Notebook: redesigning a 64-residue minibinder against a flavodoxin-like fold protein

The target was a flavodoxin-like fold domain-containing protein from Gammaproteobacteria.

Target sequence: MSKILIICAHPNLRKSRLNRALVQIASTLRDVEVHDLYQHYPHFDIDINAEQTRLTNASAVIFLHPIYWYSCPALMKEWIDTVLQQGFAFGRNGTKLAGKHWLSVISTGGDKDAYCDSGTHHYGVTEFMIPFERTAHLCGMHYLPPLVCHNADKISDKDISTHCDIFAEMMSELLTGITQEK

Starting binder sequence: MEFEYEVYMSRRDDYLMVMIAIRDRSGDYSYFFIRVPKGDDSRRRAREAIRRILRRYGLDYSDR

Computed backbone of the complex, before any changes:
Amino acid sequence: MSKILIICAHPNLRKSRLNRALVQIASTLRDVEVHDLYQHYPHFDIDINAEQTRLTNASAVIFLHPIYWYSCPALMKEWIDTVLQQGFAFGRNGTKLAGKHWLSVISTGGDKDAYCDSGTHHYGVTEFMIPFERTAHLCGMHYLPPLVCHNADKISDKDISTHCDIFAEMMSELLTGITQEK
Amino acid sequence: MEFEYEVYMSRRDDYLMVMIAIRDRSGDYSYFFIRVPKGDDSRRRAREAIRRILRRYGLDYSDR
């Protein structure tokens, strides 16, 4: 019944201790599919029908990626642009994603202090993710507040474990079925 | 930017799980998970637990 599709978009997953750990914990769950875009489509040759089938079969979609240029890696953008078609994801008769949950799990190279009003980037990561929030809304999806994991290159094993615990609990809630109360 | 917190619930065999996302001062969300044993007053106890966590952040719970 409930299934999670993780769209993992990391150009160099092998070099990320944090993102590898998140993928590993997700891979232990039976009703969770980890779909590694860069591994599957190294030439950006996205099979639109296959991707739409994966989406149709999922009750929740998780986008797992580093922040690139205040946004996402190029292949994730290509996937969004080509897979989320009118008549499938939005527009007239485009209801295939309606009611599904969208969770973004985003890693940054910089620390939390860089992503604030007084920091180098001036805005928080959640503010940079507004285009994805609006994309989810247009598709009729329920957008959850993003899970943000800072300092991916320098992150301690303890902090990785903390993020993994939160991520595992969120996936458990999505598989059980959550209702927004507020 | 309009939401300071969000609350979700899921039903399990023996408890309600309450998931609370609270936006901190940097704009990031922290997630809290509370198990509330099922019983005649479990919804009331869930609201009390939510209020307790929100008060740490100076927030009032307004349920609908």

All structures and binding effects described here were computed, not measured, and would need experiments to confirm them.

Trial 1 was a single swap in the binder's third strand, Tyr31 to Phe. It is predicted to be beneficial, by a plain margin, and became the baseline. Tyr31 had hydrogen-bonded to the backbone of the target's Pro145 and packed against Pro145 and Met170. Phe31 gave up that bond but packed against Pro145, Pro146, Leu147, Ile166 and Met170. The likely reason is that this greasy patch suits a ring without a polar hydroxyl.

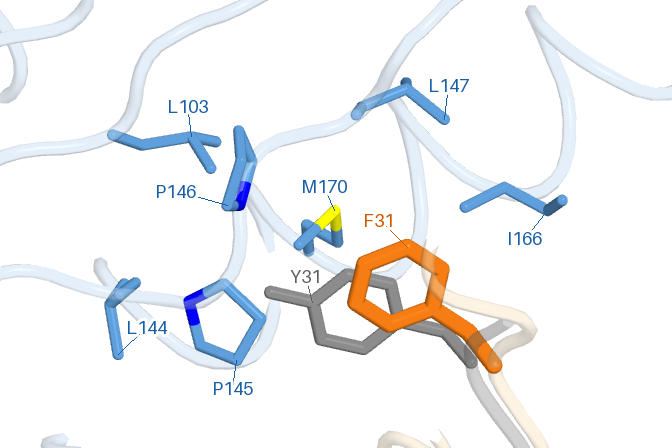
Tyr31 to Phe, with the old side chain in gray, the new one in orange and target residues including Pro145, Leu147, Ile166 and Met170 in blue. Here and below, any dashes link polar atoms that lie close in one sampled model; a bond that most other predictions lack is treated as absent in the text.

Trial 2 changed Arg12, in the loop after the first strand, to Lys. The swap is predicted to be neutral, so the baseline stayed. Arg12 had formed salt bridges with the target's Glu169 and Glu173 and hydrogen bonds to Ser172 and Thr176. Lys12 kept the hydrogen bonds but not the modelled salt bridges. It still carries a positive charge near two acids, which may be why little was lost.

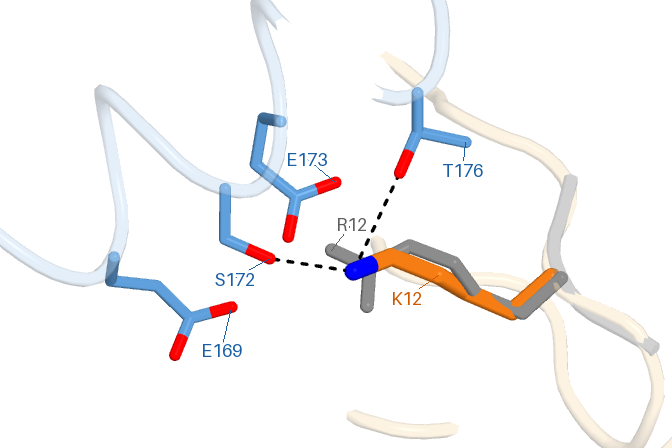
Arg12 to Lys, shown with target residues Glu169, Ser172, Glu173 and Thr176.

Trial 3 combined four swaps: Ser10 to Phe, Arg23 to His, Ser26 to Ala and Phe31 back to Tyr. Together they are predicted to be strongly deleterious, and the baseline was kept. In it, Ser10 hydrogen-bonded to the target's Glu173, Arg23 made only slight contact with Thr126 and Glu127, Ser26 touched Cys116, and Phe31 filled the greasy patch. The variant could not be placed reliably on the target, so no new contacts can be read. A large, greasy Phe10 in place of a small polar residue beside an acid is one plausible problem, but the four swaps were not separated.

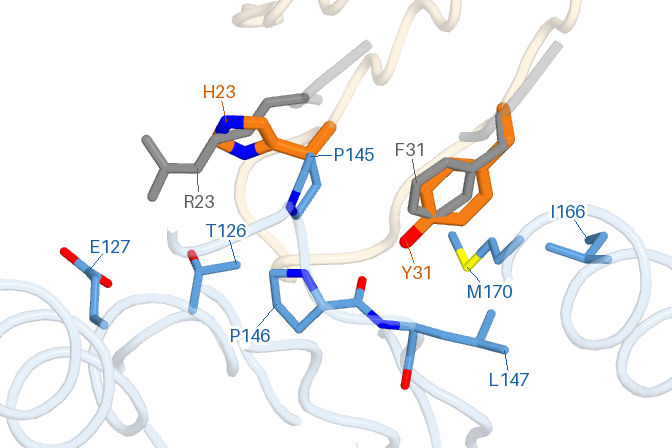
Phe31 to Tyr and Arg23 to His, with target residues including Thr126, Glu127, Pro145 and Met170.

Trial 4 paired Tyr8 to Leu, in the first strand, with Arg23 to Ser, in the second. The pair is predicted to be strongly deleterious, leaving the baseline unchanged. Tyr8 had lain across the target's Leu144, Pro145, Ile178, Thr179 and Gln180, whereas Leu8 kept only a faint contact with Leu144. Ser23 lost Arg23's already slight contacts. The larger visible loss was at position 8, where Leu probably cannot replace the broad aromatic ring, though Ser23 may have contributed.

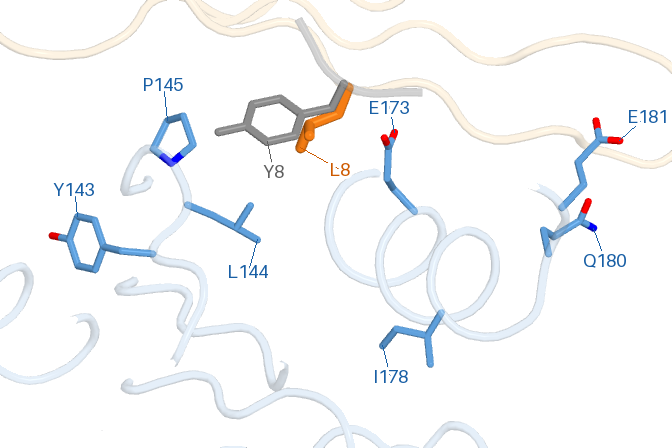
Tyr8 to Leu, with target residues including Leu144, Pro145, Ile178 and Gln180.

Trial 5 made two swaps, Ser26 to Asn and Phe31 to Ser. The outcome is predicted to be strongly deleterious, and the baseline held. Ser26 had touched the target's Cys116, while Phe31 packed into the patch from Pro145 to Met170. The model gave no dependable position for the variant. Ser31 is small and polar, so it would be expected to leave that patch poorly covered, but the pair was tested only together.

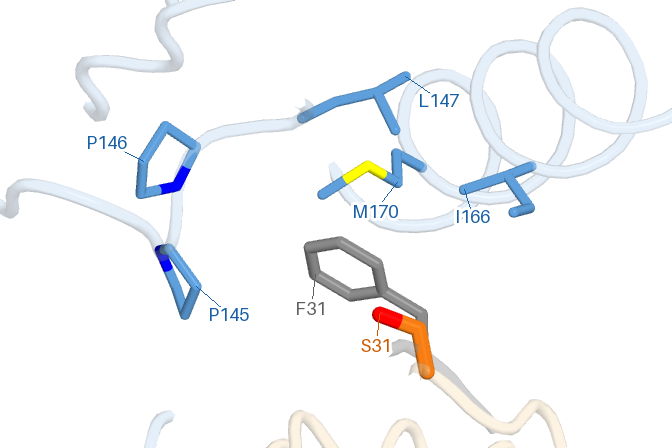
Phe31 to Ser, with the variant laid onto the earlier design's pose beside target residues Pro145, Pro146, Leu147, Ile166 and Met170.

Trial 6 brought in Arg12 to His, Gly27 to Gln, Phe33 to Lys and Arg43 to Lys. This set is predicted to be strongly deleterious, so it was not carried forward. Arg12 had paired with the target's Glu169 and Glu173, the backbone of Gly27 had hydrogen-bonded to Thr126, Phe33 had packed on Ile166 and Glu169, and Arg43 had formed a salt bridge with Glu181. The variant's placement was too uncertain to show which of these survived. One likely cost is the loss of Phe33's greasy ring beside Ile166, but no single swap can be blamed.

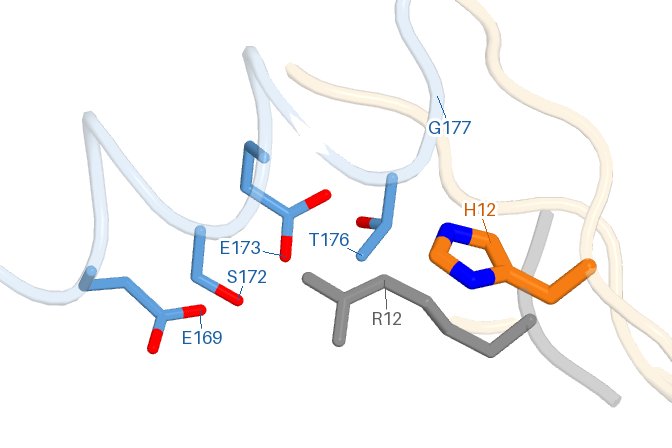
Arg12 to His, with target residues Glu169, Ser172, Glu173, Thr176 and Gly177.

Trial 7 joined Ser10 to Asn with Phe33 to Tyr. Both are modest changes on paper, yet the pair is predicted to be strongly deleterious, and the baseline remained. Ser10 had hydrogen-bonded to the target's Glu173 and packed on Thr176; Phe33 had rested on Ile166 and Glu169. With no trustworthy pose for the variant, the contacts do not explain the size of the drop. Asn10 is bulkier than Ser, and Tyr33 adds a polar group beside Ile166; either could matter.

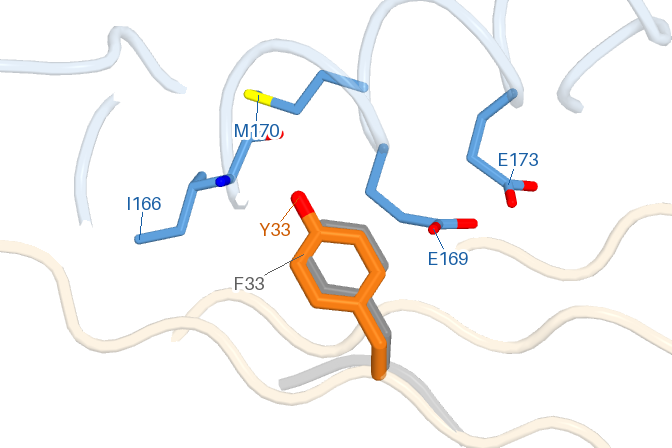
Phe33 to Tyr, with the variant laid onto the earlier design's pose near target residues Ile166, Glu169, Met170 and Glu173.

Trial 8 held four swaps: Arg12 to Gln, Met17 to Tyr, Tyr29 to Asn and Phe31 to Val. They are predicted to be strongly deleterious as a set, and the baseline stood. Arg12 had paired with the target's two acids, Met17 had packed on Glu173, Tyr29 on Thr126, Pro145 and Pro146, and Phe31 on the neighboring patch. The variant had no reliable pose. Two aromatic rings were removed from the area around the prolines at once, a probable loss of packing, although the other swaps may have added to it.

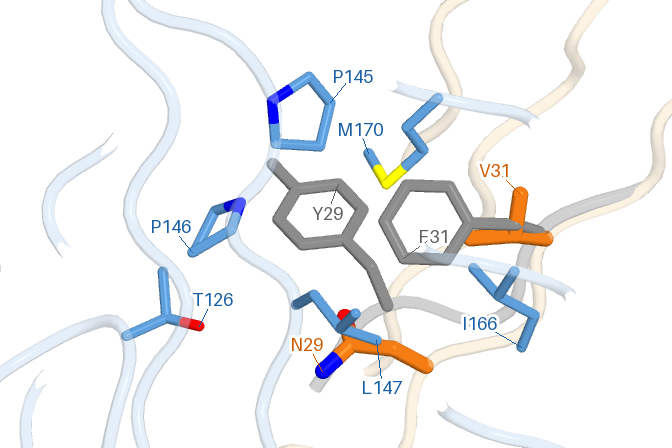
Phe31 to Val and Tyr29 to Asn, with the variant laid onto the earlier design's pose near target residues including Thr126, Pro145, Pro146 and Met170.

Trial 9 returned to position 8 with Tyr8 to Ala, again alongside Arg23 to Ser. It is predicted to be strongly deleterious, and the baseline did not move. Ala8 has almost no side chain with which to cover the target's Leu144, Pro145 and Ile178, where Tyr8 had packed. That fits the result with Leu8, but Ser23 was present both times and the variant could not be placed with confidence.

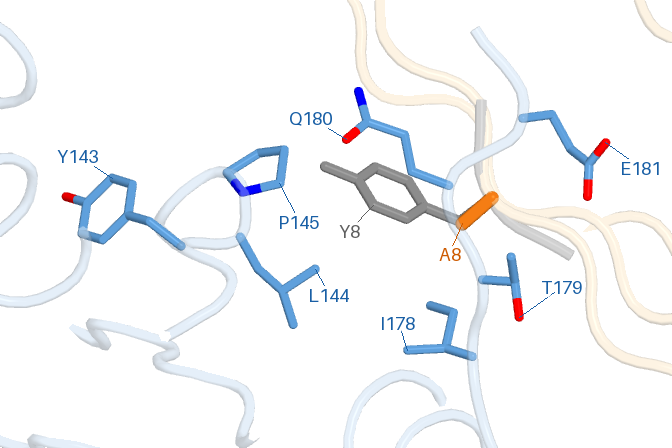
Tyr8 to Ala, with the variant laid onto the earlier design's pose near target residues including Leu144, Pro145, Ile178 and Gln180.

Trial 10 combined Ser26 to Asn, in a loop, with Asp28 to Glu, at the start of the third strand. The pair is predicted to be beneficial, by a plain margin, and became the new baseline. Asn26 kept the contact with the target's Cys116. Asp28 had formed a salt bridge with Lys112 and a hydrogen bond to His150; Glu28 lost the first, kept the second and also packed on His150. Glu's longer side chain may suit His150 better, but the lost salt bridges to Lys112, including one from the binder's Asp24, leave the gain only partly explained. Credit belongs to the pair.

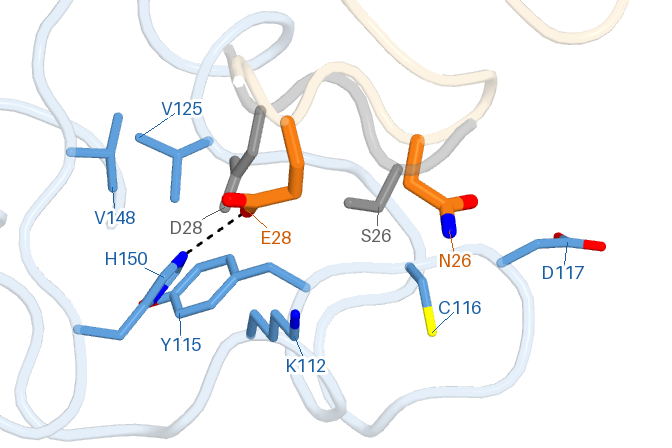
Ser26 to Asn and Asp28 to Glu, with target residues including Lys112, Cys116 and His150.

Trial 11 tested Ala21 to Leu, in the second strand, with Glu28 to Gln. The two are predicted to be strongly deleterious, so the baseline was retained. Ala21 had packed on the target's Pro145, and Glu28 had contacted His150. No confident placement came back for the variant. Leu21 may be too bulky for its spot, and Gln28 lacks Glu's negative charge; the trial cannot separate these.

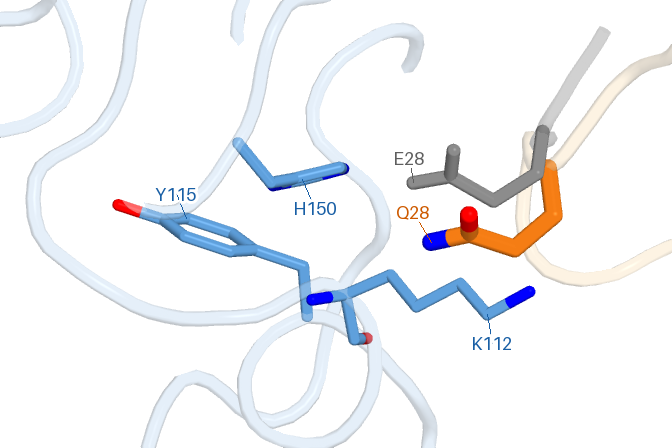
Glu28 to Gln, with the variant laid onto the earlier design's pose near target residues Lys112, Tyr115 and His150.

Trial 12 was Met9 to Tyr alone, in the first strand. It is predicted to be neutral, and the baseline stayed in place. The paired backbone hydrogen bonds with the target's Thr179 were unchanged, as was packing on Glu181. Tyr9 added a hydrogen bond to Glu181, and the binder's Tyr61 gained contacts there too. Tyr's polar hydroxyl suits an acidic neighbor, but the extra contacts brought no predicted gain.

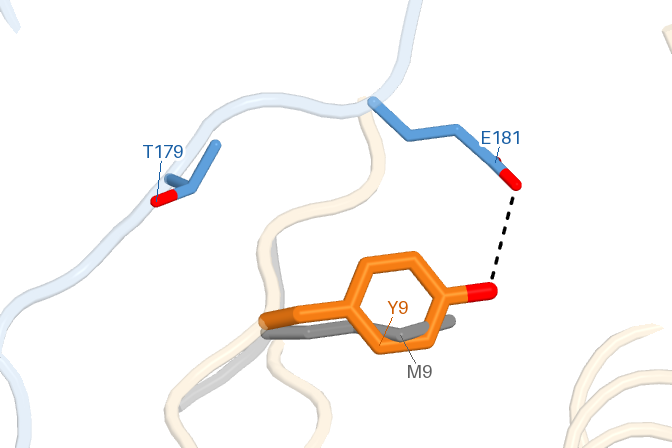
Met9 to Tyr, with target residues Thr179 and Glu181.

Trial 13 changed Arg11, at the end of the first strand, to Pro. This single swap is predicted to be strongly deleterious, and the baseline was kept. Both residues only grazed the target's Thr176, so direct contact explains little. Elsewhere, the binder's Met19 lost its packing on Met170, while Arg43 gained a salt bridge with Glu181. Proline's rigid ring and missing backbone hydrogen commonly disturb strands, which is the likelier cause.

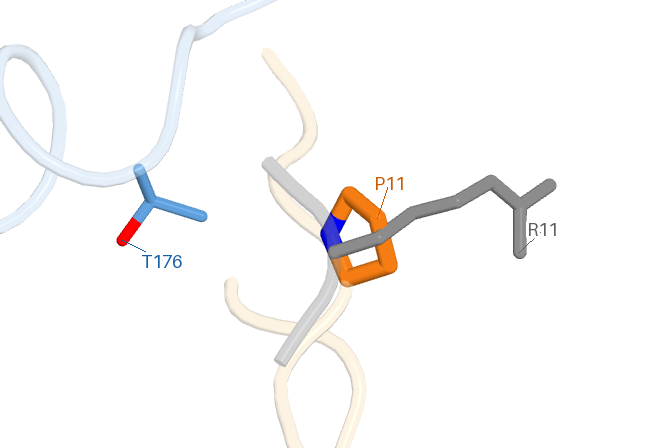
Arg11 to Pro, with target residue Thr176.

Trial 14 put together Met9 to Tyr, Arg12 to Lys, Arg35 to Lys and Leu59 to Ile. The set is predicted to be beneficial, by a plain margin, and became the baseline. Tyr9 again hydrogen-bonded to the target's Glu181. Lys12 held a salt bridge with Glu169 and a hydrogen bond to Ser172, but lost the salt bridge with Glu173. Positions 35 and 59 had no steady target contact before or after. Tyr9 alone was neutral on this same baseline, and Lys12 alone was neutral on an earlier one, so the gain belongs to the combination and its source is unclear.

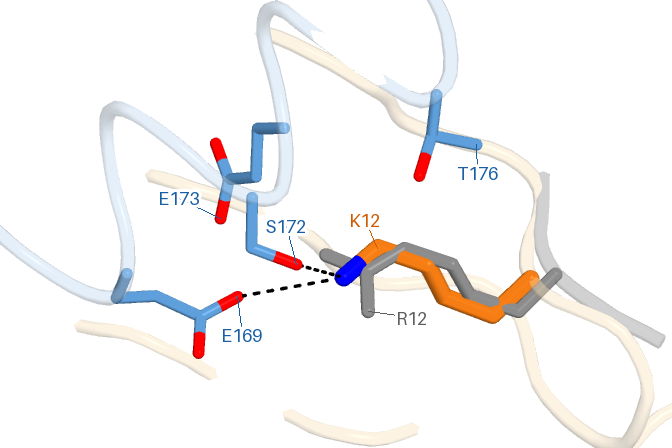
Arg12 to Lys, with target residues Glu169, Ser172, Glu173 and Thr176.

Trial 15 made four swaps: Met17 to Phe, Glu28 to Leu, Phe31 to Gln and Tyr61 to Phe. They are predicted to be strongly deleterious together, and the baseline survived. Glu28 had hydrogen-bonded to the target's His150 and Tyr61 to Glu181, Met17 had packed on Glu173, and Phe31 on Pro145, Ile166 and Met170. The variant's pose was unreliable. The set placed a polar side chain on the greasy patch and a greasy one beside His150, a probable mismatch at both, though the shares cannot be divided.

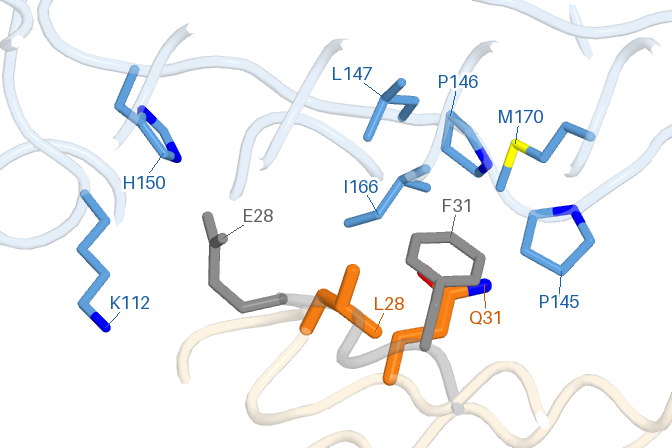
Phe31 to Gln and Glu28 to Leu, with the variant laid onto the earlier design's pose near target residues including Pro145, His150, Ile166 and Met170.

Trial 16 changed Glu2 to Asp, Ser10 to Thr, Lys12 to His and Asp40 to Pro. The set is predicted to be neutral, and the baseline was unchanged. Thr10 exchanged Ser10's hydrogen bond to the backbone of the target's Gly177 for one to Glu173, and also packed on Thr176 and Ile178. His12 lost the salt bridge with Glu169 but hydrogen-bonded to Glu173. Positions 2 and 40 made no steady contact. Gains and losses may have roughly balanced.

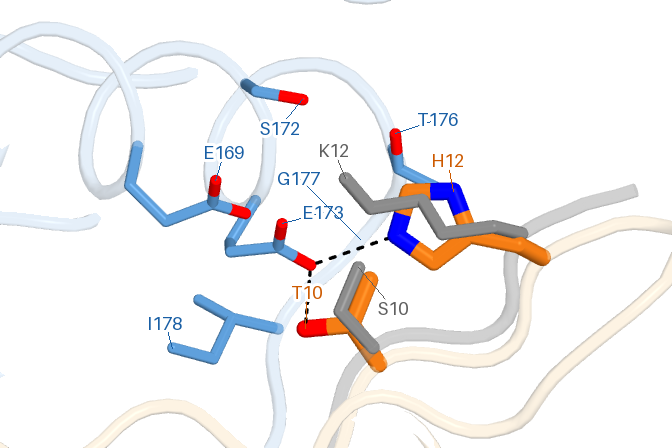
Ser10 to Thr and Lys12 to His, with target residues including Glu169, Glu173, Thr176 and Gly177.

Trial 17 combined Val7 to Gly, Ser10 to Asn, Arg11 to Tyr and Phe33 to Trp. The result is predicted to be strongly deleterious, and the baseline remained. Val7 had packed on the target's Glu181 and shared backbone hydrogen bonds with it; Ser10 had bonded to the backbone of Gly177, and Phe33 had packed on Ile166, Glu169 and Glu173. The variant could not be placed dependably. Trp33 may be too large for its site, and Gly7 may loosen the strand, but neither was tested alone.

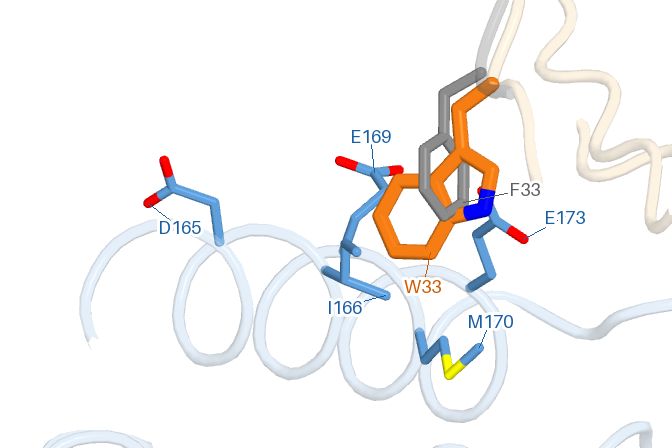
Phe33 to Trp, with the variant laid onto the earlier design's pose near target residues including Ile166, Glu169 and Glu173.

Trial 18 paired Glu4 to Ser, in the first strand, with Ile53 to Val, in the first helix. It is predicted to be neutral, so the baseline was kept. Neither position steadily touched the target before or after, which fits the lack of effect. The binder's Arg23 gained a hydrogen bond to Thr126, with no predicted benefit.

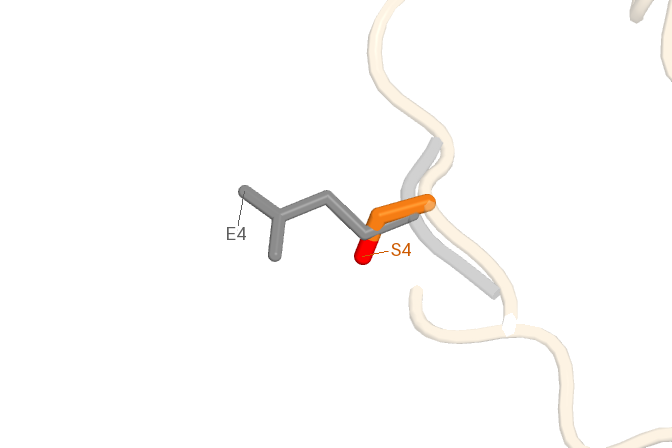
Glu4 to Ser, with no target residue close enough to be drawn.

The best design overall was the one from trial 14, predicted to be strongly beneficial relative to the starting binder.

Final binder sequence: MEFEYEVYYSRKDDYLMVMIAIRDRNGEYSFFFIKVPKGDDSRRRAREAIRRILRRYGIDYSDR

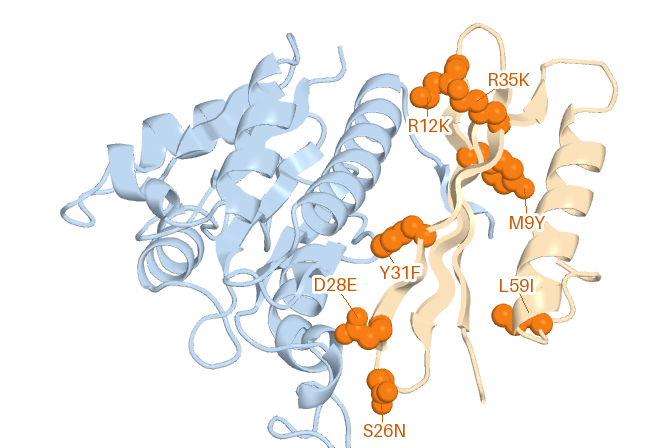
The whole final complex, with the target in pale blue, the binder in pale orange and the side chains that differ from the start as orange spheres.

Taken together, the predictions favor a binder that covers the target's greasy patch with aromatic rings. Phe at position 31 has the clearest support: it beat Tyr in a direct comparison, and Ser, Val and Gln appeared only in failing sets. Phe33 and Tyr8 also look worth keeping, since every set that replaced either was strongly deleterious, though always with other swaps present.

Around the target's Glu169 and Glu173, position 12 favors a positive charge. Arg and Lys were interchangeable when tested directly, and His was tolerated in one set but not in another. Position 10 favors something small and polar: Ser worked, Thr was tolerated, and sets with Asn or Phe failed. Near His150, Glu28 is the best-supported choice, alongside Asn26. Tyr9 can reach Glu181, but did not help by itself.

The predictions advise against proline at position 11, the one strongly deleterious swap seen alone. They also give reason for caution about polar or shrunken side chains on the greasy patch, and about added bulk at positions 10 and 21, where the evidence comes only from combined swaps.